# Fitting a nanobody to a DUF5753 protein from Klenkia

The surface this nanobody covers combines an extended stretch rich in proline and valine, a helix with exposed leucines, and an acidic patch with arginines farther along the chain. It belongs to the target, a DUF5753 domain-containing protein from Klenkia.

Target sequence: MTAPLPAHEVHREHLAEVVPLPVRSTPVVPLALAAELTSVSDKLLWVEYLTLGGTADLERFRAHLQQPDPAAAEHEVVLEALEAVLADEDVPVRVR

Starting nanobody: QVQLVESGGGLVQAGGSLRLSCTASGYTVSTAINAWYRQAPGKERELVAAIFTNGSTNYADSVKGRFTISRDNTKNTVSLQMDSLKPEDTAVYYCNAYVFDSSGEDGEQFWGQGTQVTVSS

Computed backbone of the complex, before any changes:
């Protein structure tokens, strides 16, 4: 039995204390800002987007980064890709 | 009302160092995303360095290992230490903040007036 993991959820409360936002939620940044803040190239973002189930080619992906369309089919997967790479950079944000 | 005031720019020879400082008022620097951007003549403004609410940092490839962003929560300042300066670092440097509202789900971007950095060969 590996019960330590539920106790480690209590440890994650301490990690939340180390990320001190005055509001109790994960910060949400707009897509354009998120794309500026990441250090990975748009090509590597596109690879992550494909890994998450995206179907746009690189040129369409780049166009979406430049002019986001929230109604486009690729939009939500683009947001998820940005969130994933930023989390890997130790920048845990939501993207909208 | 949020205000950002840069200082520390100037003329320096290649290989030299400068430290830029940005004094923030109207928000606490640790609660925002603070950044330095720069714009050289005839070029688009570009991110140089950012420091996130959790203290993590990101840098443009062109400045990695030479520039260091930091913040001082007591003085409410954000700084950019620039070492091993090159002529291509010549630009107007802008302090920037993305300041969240109380929900953390939205925010607003604010800019300083800019400070000139000139690196001579």
């Amino acid at each position: 039995m590996t019960a330590p993991l539920p106790a480690h959820e209590v440890h994650r409360e301490h990690l939340a204390e180390v990320v001190p936002l005055p509001v109790r939620s994960t910060p949400v940044v707009p897509l354009a800002l998120a794309a500026e803040l990441t250090s990975v190239s748009d090509k590597l973002l596109w690879v992550e987007y494909l890994t998450l189930g995206g179907t746009a080619d690189l040129e369409r992906f780049r166009a979406h980064l430049q002019q986001p369309d929230p109604a486009a089919a690729e939009h939500e997967v683009v947001l998820e890709a940005l969130e994933a790479v930023l989390a890997d950079e130790d920048v845990p944000v939501r993207v909208r | 009302q949020v205000q950002l005031v840069e200082s520390g720019g100037g003329l320096v020879q290649a290989g030299g160092s400068l430290r830029l400082s940005c004094t923030a008022s109207g928000y606490t620097v640790s609660t925002a995303i603070n950044a330095w951007y720069r714009q050289a003549p005839g070029k688009e403004r570009e991110l140089v360095a950012a420091i996130f609410t959790n203290g993590s940092t990101n840098y443009a490839d062109s400045v990695k290992g030479r520039f260091t962003i930091s913040r001082d929560n007591t003085k409410n300042t954000v700084s950019l230490q620039m070492d091993s300066l090159k002529p291509e670092d010549t630009a107007v440097y802008y302090c920037n903040a993305y300041v969240f509202d109380s929900s953390g789900e939205d925010g607003e971007q604010f800019w300083g007036q800019g400070t000139q950095v000139t690196v001579s060969s």

All structures are computed, and the effect of each change is inferred from how a model rates the interface, not measured. Residues are numbered sequentially along each chain, without an antibody numbering scheme.

At the start, the binder's CDR3 loop lies along target residues S25 to L33, CDR2 meets target L37, S39, D90 and V91, and framework Y37 hydrogen bonds to target E36. Each step alters the working design, meaning the best binder so far.

## Step 1: N54Y and G104Y

What happens when CDR2 and CDR3 each gain a tyrosine?

Prediction: Affinity is expected to stay about the same, so neither change is kept. Binder Y54 rests against target P92 but gives up the asparagine's hydrogen bond to the target D90 backbone, and binder S56 also loses a bond to D90. Binder Y104 preserves the backbone pairing with target V28 and adds contact with P27. Gains and losses may cancel.

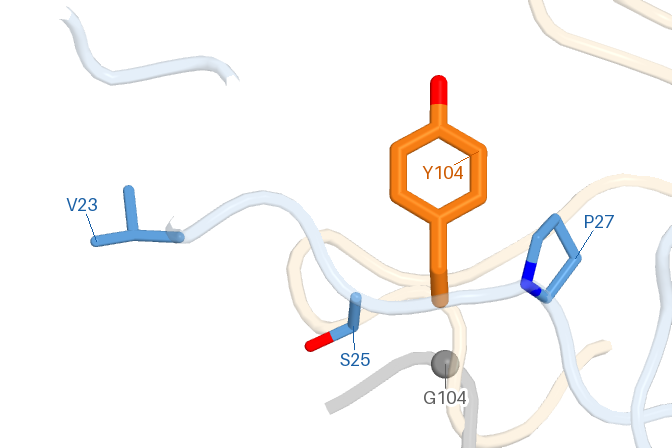
G104Y is shown with the old residue in gray, the new side chain in orange and target V23, S25 and P27 in blue. In every panel, a dashed line is a polar contact in that particular model; the discussion ignores those that don't recur across predictions.

## Step 2: T53D and S56T

How does CDR2 respond to an added charge and an extra methyl group?

Prediction: The pair is expected to reduce affinity greatly and is dropped. Binder T53 has no stable contact, whereas S56 hydrogen bonds to both the backbone and side chain of target D90. The variant cannot be placed reliably. Aspartate may be repelled by the acidic patch, or threonine may crowd D90, but their effects cannot be separated.

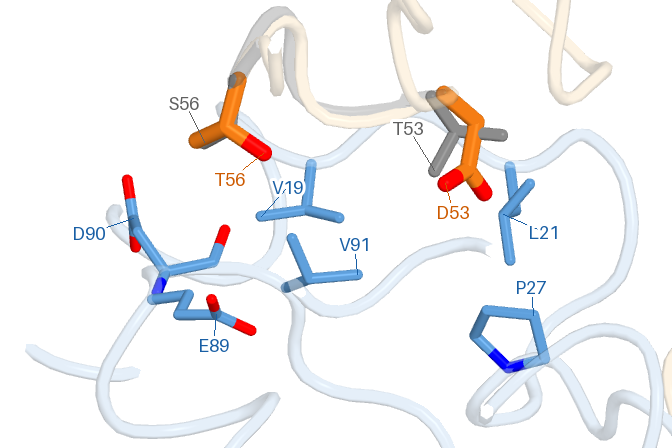
S56T and T53D appear with target residues including E89, D90 and V91.

## Step 3: S103Y and G107R

What follows from enlarging two small CDR3 residues?

Prediction: A large loss of affinity is expected, and the starting design stays. Binder S103 uses its backbone to bond to target S25, while G107 has no lasting partner. No dependable binding arrangement emerges for the variant. The added bulk, or the loss of glycine's flexibility, could disturb the loop's shape.

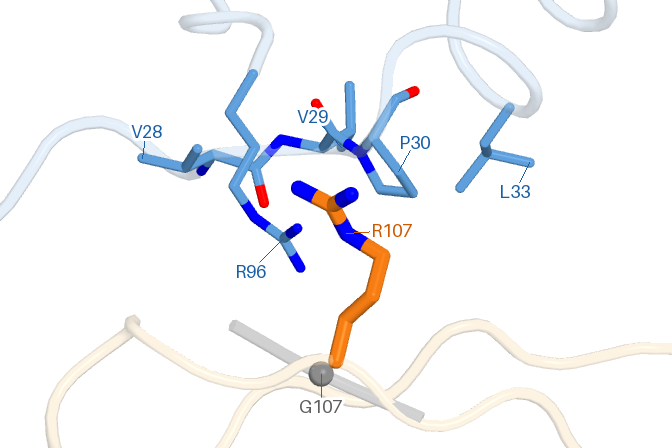
G107R is drawn with target V28, V29, P30, L33 and R96.

## Step 4: F52L

How does leucine compare with phenylalanine at this CDR2 position?

Prediction: Leucine is expected to reduce affinity, so F52 remains. Its ring lies against target L37 and V91, linking the helix to a nearby loop. Leucine is also hydrophobic, but the variant's placement is uncertain, suggesting that side-chain shape matters here too.

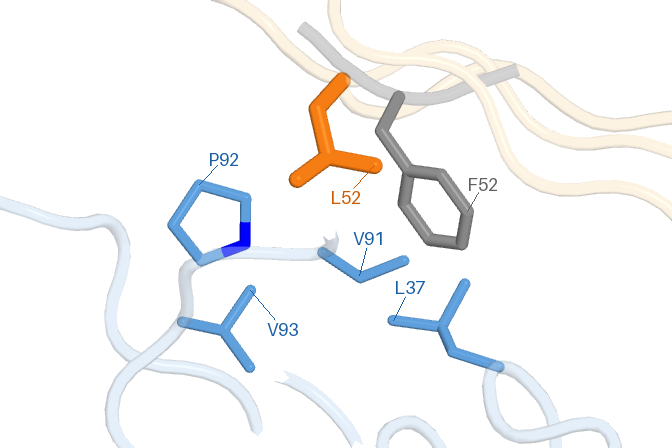
F52L is shown with target L37, V91, P92 and V93.

## Step 5: F52T

What about threonine in the same place?

Prediction: Expected affinity falls sharply, and the change is discarded. The model again finds no trustworthy placement. Threonine is short and carries a hydroxyl, so it probably makes a poor cover for target L37 and V91, the nonpolar pair that phenylalanine touches.

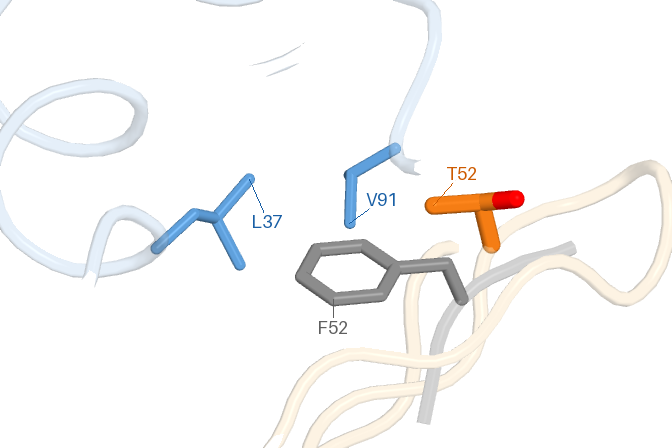
F52T appears with target L37 and V91.

## Step 6: N58H

What does histidine do at the far end of CDR2?

Prediction: It is expected to reduce affinity and is not adopted. Binder N58 hydrogen bonds to the backbone of target L37 and touches S39. A rigid ring may not reproduce the amide's geometry, though the variant's position is too uncertain to confirm this.

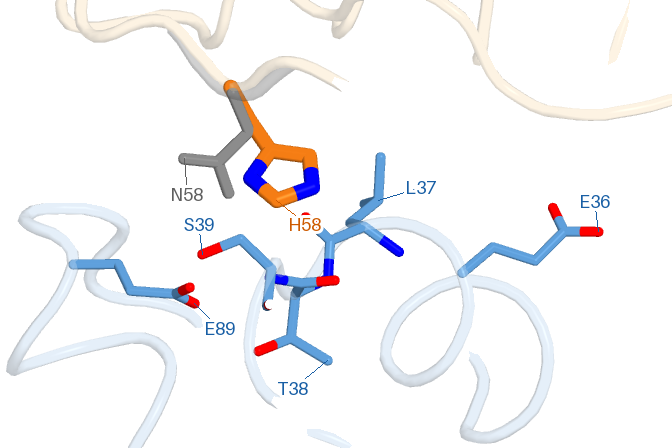
N58H is drawn with target E36, L37, T38, S39 and E89.

## Step 7: F100W

How does a larger aromatic ring fare in CDR3?

Prediction: Tryptophan is expected to enhance affinity, and F100W enters the working design. Binder F100 contacts target P27 and V29. W100 lies against P27 and V28 and hydrogen bonds to the V28 backbone. The binder shifts, and its E105 loses contact with V28. Tryptophan offers both a broad face and an NH donor, which plausibly suits a nonpolar strand with exposed backbone.

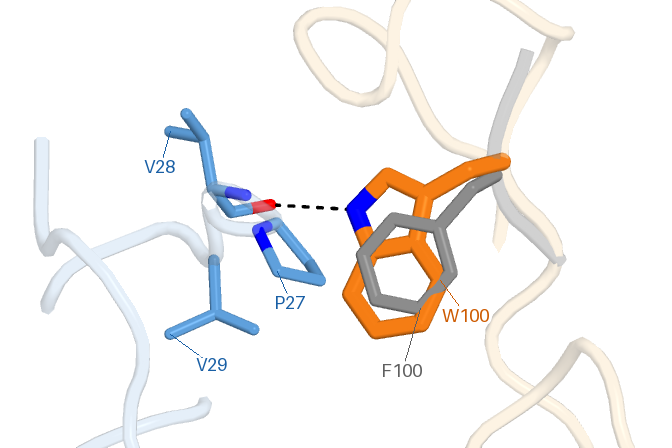
F100W is shown with target P27, V28 and V29.

## Step 8: N58K

With W100 in place, what does a positive charge in CDR2 do?

Prediction: This change is expected to reduce affinity and is set aside. Binder K58 reaches target E89 and forms a salt bridge, but the asparagine's bond to the target L37 backbone disappears and the binder moves. The new charge pair may not repay that rearrangement.

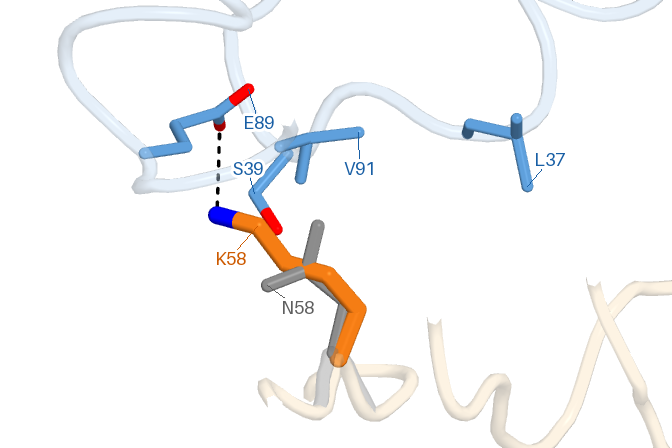
N58K appears with target L37, S39, E89 and V91.

## Step 9: F52I and N58K

What if the same lysine comes with isoleucine at position 52?

Prediction: Together they are expected to enhance affinity, and both are carried forward. Binder I52 retains the contacts with target L37 and V91. K58 trades the L37 backbone bond for a salt bridge to target E89, a hydrogen bond to S39 and contact with V91. As the binder resettles, its framework L47 meets target E36, its I33 leaves target L37, and its S56 sits less snugly against target D90.

Only F52I distinguishes this variant from step 8, so isoleucine helps when K58 is present. Its compact shape may let lysine settle more favorably, although its effect alone is unknown.

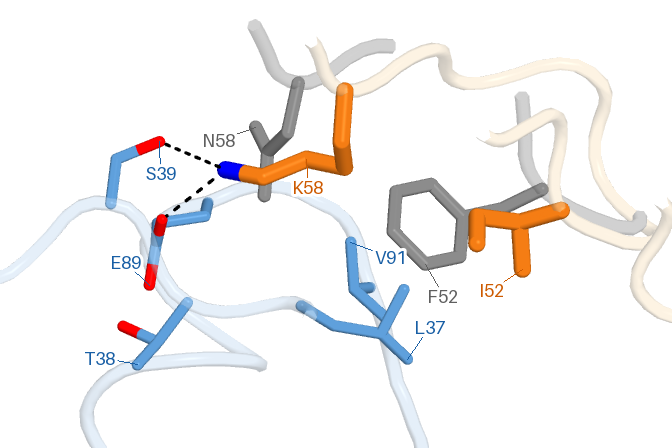
F52I and N58K are drawn with target L37, T38, S39, E89 and V91.

## Step 10: S56F and G104S

What comes of a ring in CDR2 and a serine in CDR3?

Prediction: A steep drop in affinity is expected, so neither is kept. Phenylalanine cannot make binder S56's hydrogen bonds and only grazes target D90. The binder shifts, and its S104 lacks the backbone pairing that glycine has with target V28. Both loops lose an attachment, and either loss could be responsible.

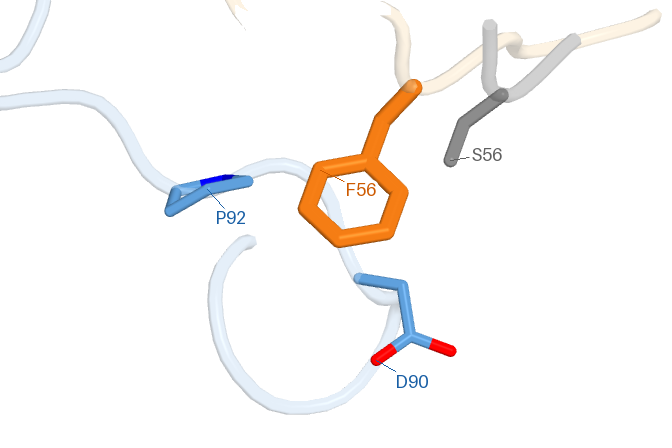
S56F is shown with target D90 and P92.

## Step 11: G104Y

How does this CDR3 tyrosine behave as a single change?

Prediction: G104Y is expected to enhance affinity and joins the working design. The backbone bond to target V28 survives, and the ring adds contact with S25 and P27, although binder Y98 loses touch with target V29. Aromatic rings often stack well on proline, which may explain the gain. In step 1, N54Y may have masked this benefit, but the rest of the binder also differs.

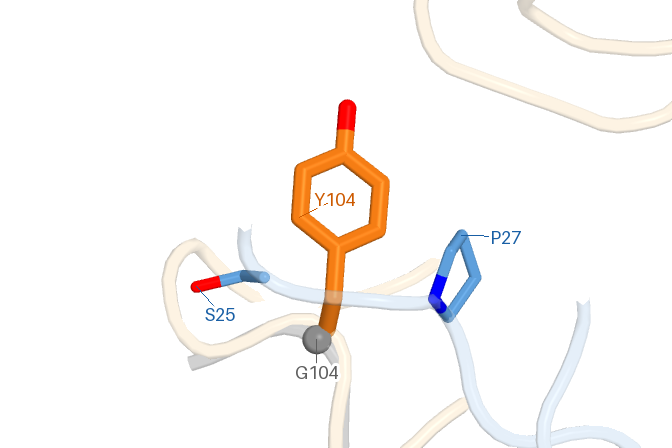
G104Y appears with target S25 and P27.

## Step 12: S56G and E105Q

What is the effect of removing a CDR2 hydroxyl and a CDR3 charge?

Prediction: The combination is expected to reduce affinity and is dropped. In the working design, binder E105 forms salt bridges with target R94 and R96, plus a backbone bond to R96. Neutral Q105 merely brushes target T26, V28 and R96. Binder G56 loses the bonds to target D90, while L47 and K58 part from target L37 and V91, respectively. Lost polar contacts at either changed site probably contribute.

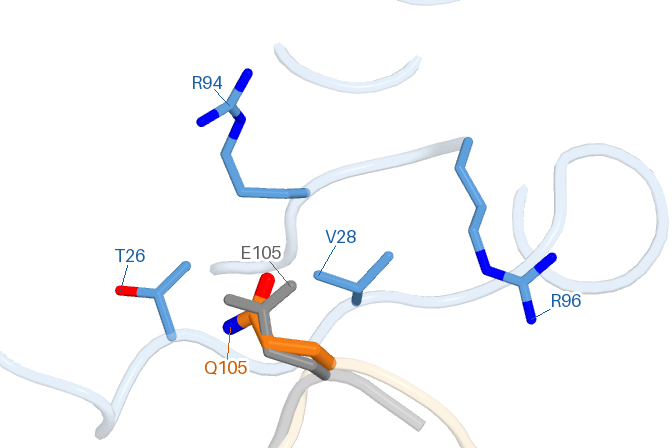
E105Q is drawn with target T26, V28, R94 and R96.

## Step 13: K58M and Y104W

How do more hydrophobic residues perform at these two positions?

Prediction: Lower affinity is expected, so K58 and Y104 stay. Binder M58 still touches target T38, E89 and V91, but without the salt bridge or the bond to S39. Binder W104 keeps target P27 and the V28 backbone bond while losing S25. Elsewhere, binder I33 regains target L37, and E105 loses its bridge to target R94. Nonpolar contact apparently does not offset these losses, though neither change is isolated.

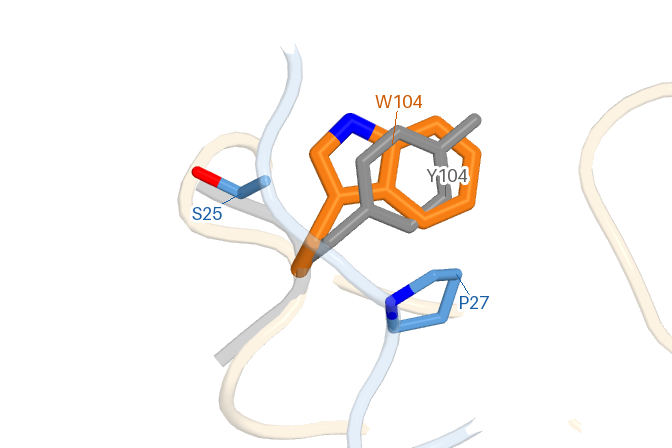
Y104W is shown with target S25 and P27.

## Step 14: Y98N

What happens with a small amide near the start of CDR3?

Prediction: Asparagine is expected to reduce affinity severely and is rejected. Binder Y98 rests on target P30 and L33, where the strand gives way to the helix. The variant has no reliable placement, perhaps because a short polar side chain cannot match tyrosine's reach.

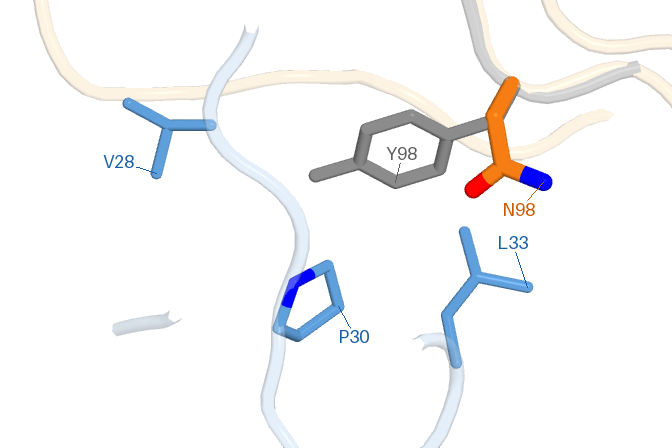
Y98N appears with target V28, P30 and L33.

## Step 15: Q109S

What does shortening a side chain late in CDR3 do?

Prediction: Expected affinity is essentially unchanged, and Q109 is retained. It only skims target L33, and serine makes no persistent contact. Binder N54 gains a bond to target D90, while L47 loses target L37 and E105 loses its backbone bond to target R96. Position 109 seems peripheral.

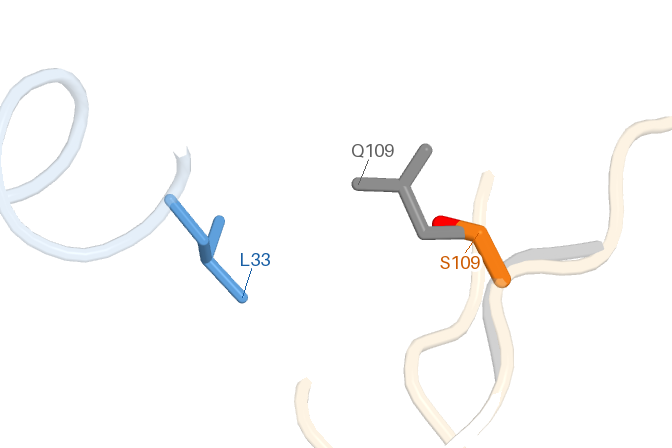
Q109S is drawn with target L33.

## Step 16: Y98F

What if position 98 keeps its ring but has no hydroxyl?

Prediction: Affinity is expected to fall substantially, so Y98 stays. Binder F98 still touches target P30 and L33 and adds V29. However, the binder moves: its W100 loses target V29 and the V28 backbone bond, and its Y104 leaves target P27. The hydroxyl may help position CDR3, but it has no evident bond to the target, so the contacts leave its role unexplained.

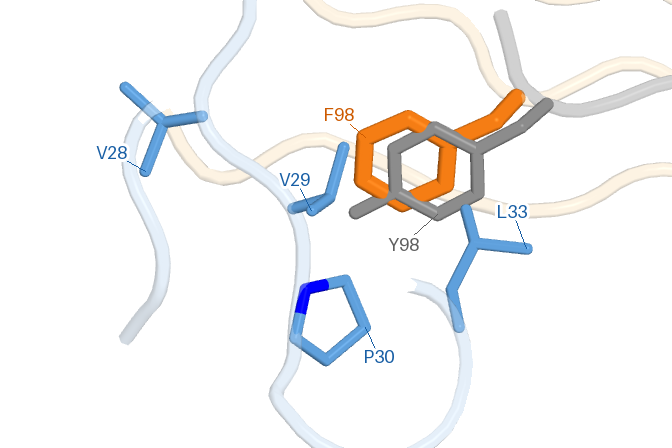
Y98F is shown with target V28, V29, P30 and L33.

## Step 17: I52L

What results from moving a side-chain branch in CDR2?

Prediction: Leucine is expected to reduce affinity greatly, and I52 is kept. Both isomers touch target V91. With leucine, however, binder L47 loses target L37, and binder K58 loses its bond to target S39 and its contact with V91. The shape at position 52 seems to govern how its neighbors fit.

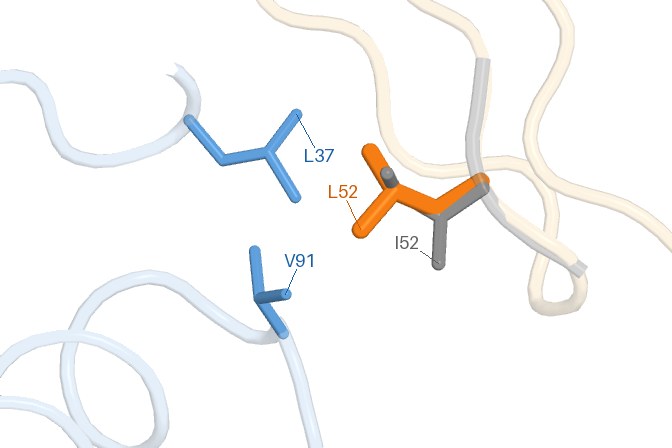
I52L appears with target L37 and V91.

## The resulting design

The best design comes from step 11 and carries F52I, N58K, F100W and G104Y. Its expected affinity is far above that of the starting nanobody, and its interface is modelled with confidence.

Final sequence: QVQLVESGGGLVQAGGSLRLSCTASGYTVSTAINAWYRQAPGKERELVAAIITNGSTKYADSVKGRFTISRDNTKNTVSLQMDSLKPEDTAVYYCNAYVWDSSYEDGEQFWGQGTQVTVSS

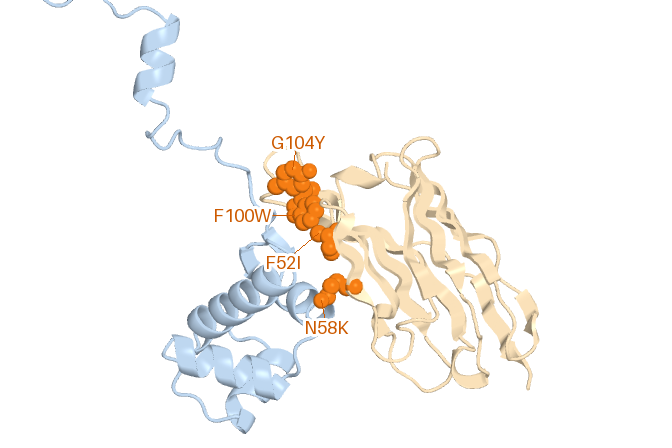
The whole complex shows the target in pale blue and the binder in pale orange, with the side chains of F52I, N58K, F100W and G104Y as orange spheres.

## What this target wants from a binder

Along target S25 to L33, the predictions favor particular aromatic residues in CDR3: tyrosine at 98 over P30 and L33, tryptophan at 100 to cover the strand and bond to its backbone, and tyrosine at 104 against P27 with its backbone paired to V28. Around target V91, they favor isoleucine at binder position 52 together with lysine at 58, which reaches target S39 and E89.

Polar contacts complete the site. Binder N54 and S56 bond to target D90, and acidic E105 pairs with target R94 and R96, although these positions are varied only in combinations. Framework Y37 and L47, never varied, lie against the target helix.

The predictions argue against leucine or threonine at 52, phenylalanine or asparagine at 98, histidine or lysine at 58 alongside F52, and combinations that strip away the bonds to the target's charged residues. Even a conservative change should be judged by what happens to the contacts around it.